# Nanobody edits against a bacterial phosphopantetheine-binding protein

Target, a bacterial phosphopantetheine-binding protein: MREDIIDDILKHIKSVVIPGSNVKPNDMLFESGVLDSFSMVELISFLENKYSIRLTEEDLIKENLETILKIAHLVEKKKK

Starting nanobody, numbered sequentially along the chain: EVQLQASGGGLVQAGGSLRLSCAASGRTSSIFAVAWFRQAPGKEREFVTAINWNTGRTSYTDSVKGRFTISRDNAKNTVYLEMNSLKPEDTAVYYCATLLNPGVITLLIERGYDYWGQGTQVTVSS

Here is the predicted structure of the unmutated complex.
Amino acid sequence: MREDIIDDILKHIKSVVIPGSNVKPNDMLFESGVLDSFSMVELISFLENKYSIRLTEEDLIKENLETILKIAHLVEKKKK
Amino acid sequence: EVQLQASGGGLVQAGGSLRLSCAASGRTSSIFAVAWFRQAPGKEREFVTAINWNTGRTSYTDSVKGRFTISRDNAKNTVYLEMNSLKPEDTAVYYCATLLNPGVITLLIERGYDYWGQGTQVTVSS
């Protein structure tokens, strides 16, 4: 459920963005440089496809996307 | 002050290939990224792919990964989109656009793009 979404995001970051990283669900993704604009595009597209959701410009704000936990919450919210 | 000319669209059978071009002119040194968007009939325009103008780094929406390749030729100030294994779902008007001012999420937000080319129609018949 929520842990599944968190695990999917962690796996994506560790395999695509920073192989072997120790990124944690509460880490600040933008300020730390873990994600940039190009990697964010790929993560969002991955989640939209896997969970059959659509994220709008209203959803795509820093407050919703700055940690893995917040991204997982947003995905869970849009699944309903 | 950047002008974009998109070309290369057409009609192809499913499984076929097309190559789109987006030629840039004007103050091209200020470009951060070039992206392709597409708009299918009755749908909103959606992000397809982008390339960093200077580094060549790319990103793709999941539905085109492995089938589409974005590239650039800096000597010609032109970005290409090679589209392979085309599906009827790829039928759309394709637009190229430039982003001058990068932000963390601005690649995804079409209103953040500064200059747009005219569309080129891609039609994939079954």
């Amino acid at each position: 459920m929520r842990e599944d979404i968190i695990d999917d995001i962690l796996k994506h970051i560790k395999s695509v963005v920073i192989p072997g990283s120790n990124v944690k669900p509460n880490d600040m993704l933008f300020e730390s440089g873990v994600l940039d604009s190009f990697s964010m595009v790929e993560l969002i597209s991955f989640l939209e496809n896997k969970y059959s959701i659509r994220l709008t410009e209203e959803d795509l704000i820093k407050e919703n996307l700055e940690t893995i936990l917040k991204i997982a919450h947003l995905v869970e919210k849009k699944k309903k | 002050e950047v002008q974009l000319q998109a070309s290369g669209g057409g009609l192809v059978q499913a499984g076929g290939s097309l190559r789109l071009s987006c030629a840039a002119s004007g103050r091209t040194s200020s470009i951060f990224a070039v992206a392709w968007f597409r708009q299918a009939p009755g749908k909103e325009r959606e992000f397809v792919t982008a390339i960093n103008w200077n580094t060549g780094r790319t990103s793709y929406t999941d539905s085109v990964k492995g089938r589409f390749t974005i590239s650039r030729d800096n000597a010609k100030n032109t970005v290409y989109l090679e589209m392979n294994s085309l599906k009827p779902e790829d039928t759309a008007v394709y637009y190229c656009a430039t982003l001058l001012n990068p932000g963390v999420i601005t690649l995804l937000i079409e209103r953040g793009y500064d200059y747009w080319g005219q569309g080129t129609q891609v039609t994939v018949s079954s």

All structures and binding changes described here are computational predictions, not experimental observations.

## Step 1: A33F+I51L

Carrying A33F+I51L, the binder is predicted to be severely impaired relative to the parent sequence. Binder A33 (CDR1) and I51 (CDR2) only graze target F38, and the variant cannot be placed on the target with confidence. A phenylalanine may crowd this spot, although the two edits cannot be judged separately.

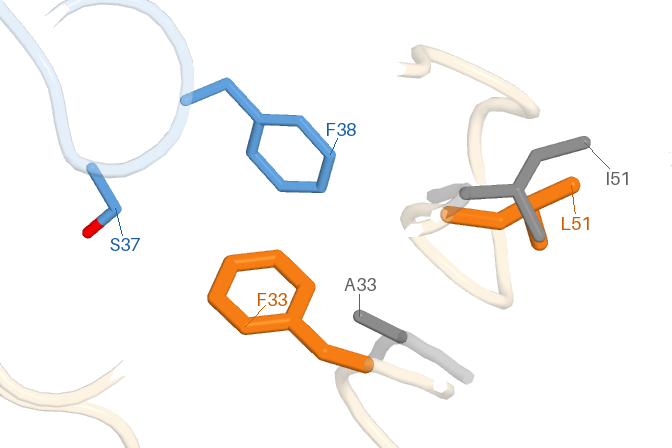
A33F+I51L near target S37 and F38, with old side chains in gray, new ones in orange and target residues in blue. Each close-up shows one of several predicted models, with close polar atoms joined by dashes; a bond that most other predictions lack is treated as absent in the text.

## Step 2: N52F+G103N

In predicted binding, N52F+G103N makes the binder far inferior to the parent sequence. Binder N52 (CDR2) rests against target F38, while G103 (CDR3) brushes target S37. No reliable complex emerges for the variant. Both edits add bulk, and losing glycine may also restrict the loop backbone.

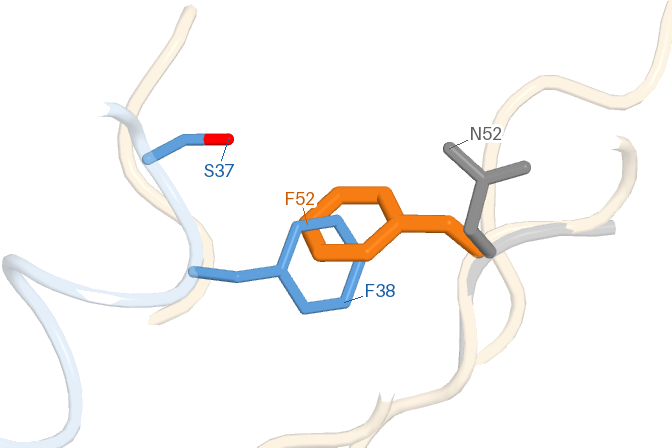
N52F near target S37 and F38, overlaid on the parent's pose.

## Step 3: I105L+L107Q

The I105L+L107Q variant is expected to bind much more weakly than the parent sequence. In CDR3, binder I105 lies against target L60 and I61, and L107 against target S37, F38 and V41. The variant's position is uncertain, but a polar amide plausibly suits this largely nonpolar patch less well than leucine.

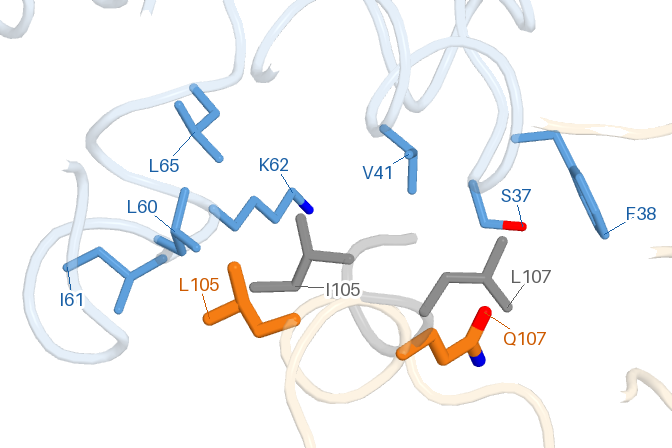
I105L+L107Q near target F38, V41, L60 and I61, overlaid on the parent's pose.

## Step 4: L107I

The predicted effect of L107I is reduced target engagement relative to the parent sequence. The binder's leucine contacts with target S37, F38 and V41 give way to an unresolved pose. Isoleucine keeps the size and hydrophobicity but branches nearer the backbone, so this single edit suggests that shape matters here.

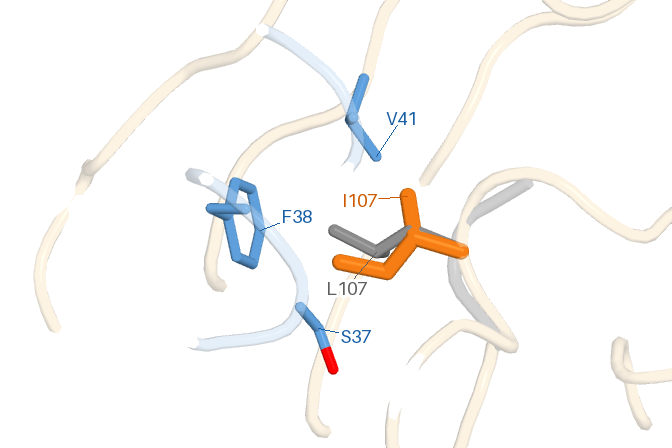
L107I beside target S37, F38 and V41.

## Step 5: N52Y+S59F

With N52Y+S59F, modelled binding is greatly impaired compared with the parent sequence. Both binder residues contact target F38 from CDR2; S59 also hydrogen-bonds to its backbone and touches target V41 and E42. The variant finds no dependable orientation. Two added rings may overfill the space, and phenylalanine lacks serine's hydroxyl.

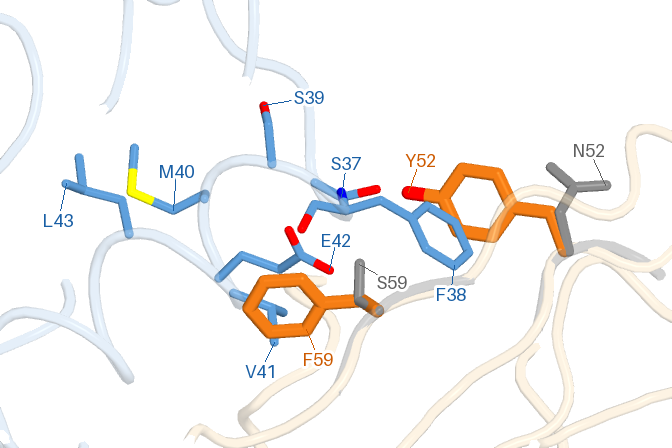
N52Y+S59F near target F38, V41 and E42, overlaid on the parent's pose.

## Step 6: E110L+R111L

E110L+R111L leaves the binder far inferior to the parent sequence in computed binding. In CDR3, binder E110 has no persistent target contact, whereas R111 lies against target E57 and forms a salt bridge with it. Leucine cannot pair with a carboxylate, which may contribute, though the variant's own contacts are undetermined.

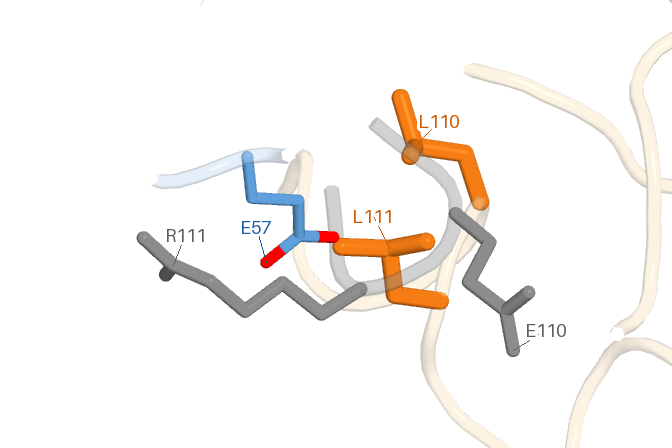
E110L+R111L near target E57, overlaid on the parent's pose.

## Step 7: F32Y+I51V

The F32Y+I51V variant is predicted to bind about as strongly as the parent sequence. Binder Y32 (CDR1) keeps the phenylalanine's packing against target F38 and adds a hydrogen bond to target S37. V51, like isoleucine, only skims target F38, and binder I109 gains contact with target L60. The added contacts bring no net benefit, and the parent is retained.

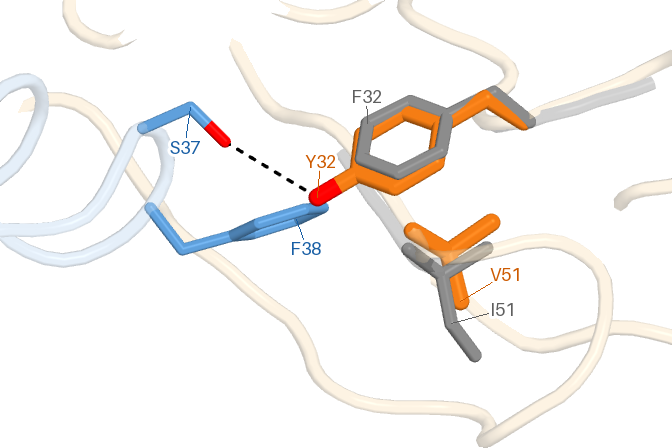
F32Y+I51V beside target S37 and F38.

## Step 8: T58I+L107E

Under T58I+L107E, predicted target engagement falls far below that of the parent sequence. Binder T58 (CDR2) has only glancing contact with target F38 and E42, while L107 packs directly against the target. The variant has no trustworthy pose. A carboxylate against target F38 and V41 would be costly to desolvate, making L107E the likelier cause.

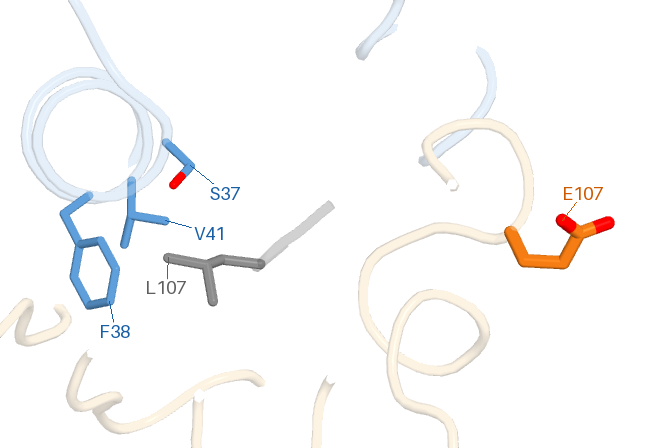
L107E near target S37, F38 and V41, overlaid on the parent's pose.

## Step 9: S59K+L107M

Carrying S59K+L107M, the binder is computed to be strongly impaired relative to the parent sequence. The edits replace binder S59, with its hydrogen bond to the backbone of target F38, and the adjoining leucine contact; what forms instead is unclear. Lysine may be too long, and flexible methionine may not reproduce leucine's fit.

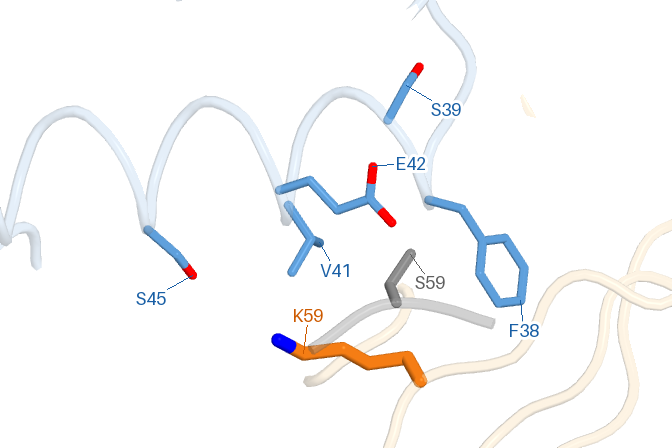
S59K beside target F38, V41 and E42.

## Step 10: F32L+L107S

In modelled binding, F32L+L107S makes the binder far inferior to the parent sequence. Binder F32 and L107 both press against target F38, and the variant cannot be positioned reliably. Removing a ring and shortening the leucine probably leaves this target side chain poorly covered.

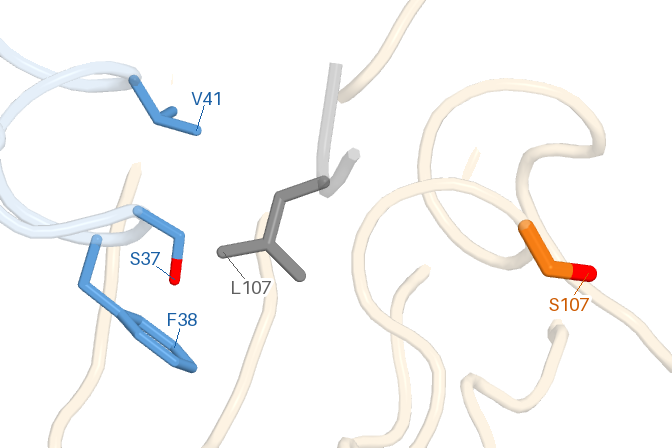
L107S near target S37, F38 and V41, overlaid on the parent's pose.

## Step 11: I51L+L107D

The I51L+L107D variant is expected to bind far more weakly than the parent sequence, and its placement is uncertain. Binder I51 is marginal to the interface, whereas L107D puts a short, charged side chain where leucine meets target F38 and V41. The result again fits a need for leucine's nonpolar shape, although I51L may contribute.

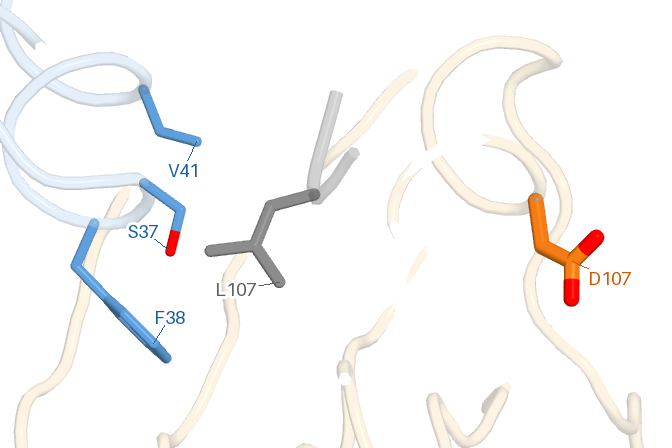
L107D near target S37, F38 and V41, overlaid on the parent's pose.

## Step 12: A50I+R111H

A50I+R111H reduces predicted target engagement relative to the parent sequence. Binder A50 (CDR2) lightly touches target F38, and R111 pairs with target E57; the variant yields no settled pose. Histidine is shorter than arginine and mostly neutral, so it may lose that pairing, while isoleucine may crowd its neighbors.

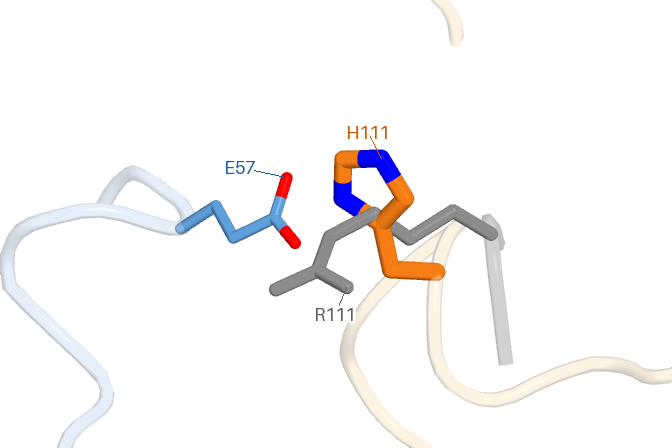
R111H beside target E57.

## Step 13: A33D+V104P

With A33D+V104P, the binder is predicted to be severely impaired compared with the parent sequence. Binder A33 just reaches target F38, and V104 (CDR3) rests on target F30. No credible complex is obtained. Either a charge beside the aromatic ring or a proline constraining the loop could be responsible.

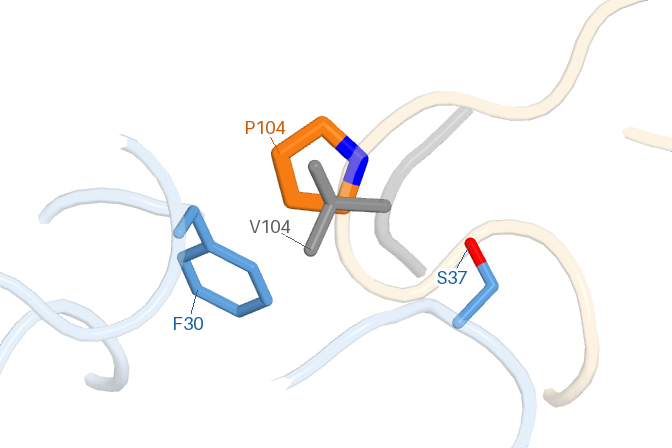
V104P near target F30 and S37.

## Step 14: L108Q+I109L

In predicted binding, L108Q+I109L makes the binder superior to the parent sequence. In CDR3, binder Q108 keeps leucine's contacts with target V41 and L60 but loses target I44. L109 still touches target E57 and now also reaches target L60. Binder I105 takes over from V104 against target F30, and T106 gains target M40.

The loop appears to resettle with better overall packing, though neither edit can be credited alone. This variant becomes the parent sequence.

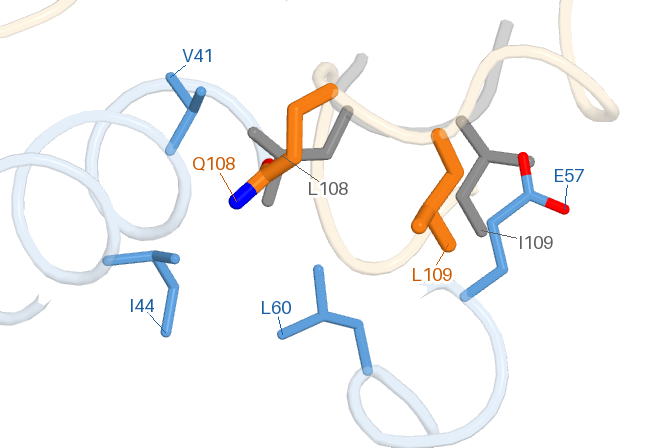
L108Q+I109L beside target V41, I44, E57 and L60.

## Step 15: E110T

The E110T variant is predicted to bind more strongly than the parent sequence. In the current parent, binder E110 forms a backbone hydrogen bond to target E57. T110 keeps it and adds a side-chain hydrogen bond to the same residue.

A small hydroxyl donor plausibly suits this acidic partner better than another negative charge. The leucine of step 6 also removed the charge, but offered no donor and came with the loss of R111. E110T is carried forward.

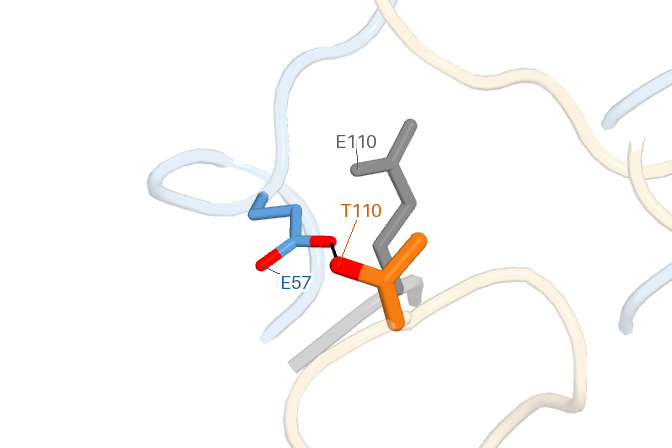
E110T beside target E57.

## Step 16: T58I+G112K

T58I+G112K improves predicted target engagement relative to the parent sequence, and both edits are kept. Binder I58 only grazes target F38 and E42, as threonine does, and neither glycine nor lysine at binder position 112 (CDR3) holds a lasting target contact. Elsewhere, binder T106 gains contact with target L60.

Contacts at the edited positions do not explain the gain. The presence of T58I here does support the inference that L107E drives the loss in step 8.

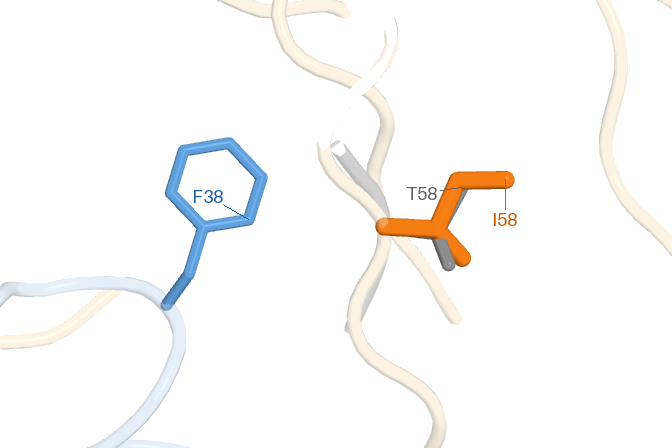
T58I near target F38.

## Final design and target preferences

The best design carries T58I+L108Q+I109L+E110T+G112K. It has a confidently modelled interface and is predicted to bind far better than the starting nanobody.

Final sequence: EVQLQASGGGLVQAGGSLRLSCAASGRTSSIFAVAWFRQAPGKEREFVTAINWNTGRISYTDSVKGRFTISRDNAKNTVYLEMNSLKPEDTAVYYCATLLNPGVITLQLTRKYDYWGQGTQVTVSS

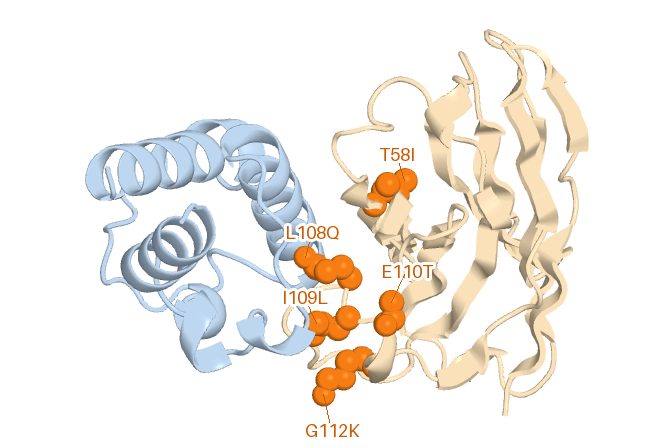
The final complex, with the target in pale blue, the binder in pale orange and side chains that differ from the start as orange spheres.

The predictions favor a close fit around target F38 and V41. Binder F32, N52, R57, S59 and L107 surround the former, and framework F47 helps cover the latter. Position 107 appears to need leucine: every variant replacing it fares worse, although only isoleucine is tested alone. An aromatic ring at 32 and compact polar residues at 52 and 59 appear to suit this site.

Polar partners border this patch. Binder R57 and K65 form salt bridges with target D36 and E42, respectively, while the backbone of binder Y60 hydrogen-bonds to target E42, and binder T61 and D62 to target S45. These positions are never varied, so their importance is inferred from contacts alone.

Along CDR3, the predictions favor mostly nonpolar packing, with binder I105 against target F30, I61, K62 and L65, and T106, Q108 and L109 against target L60. Beside target E57 they favor a small hydrogen-bond donor at binder position 110 and retention of R111, which still packs there although its salt bridge is absent from the final model.

On the evidence of mostly paired edits, the changes to avoid are replacing binder L107 or R111, adding bulk at binder positions 33, 50, 52 or 59, and placing negative charge against target F38 and V41.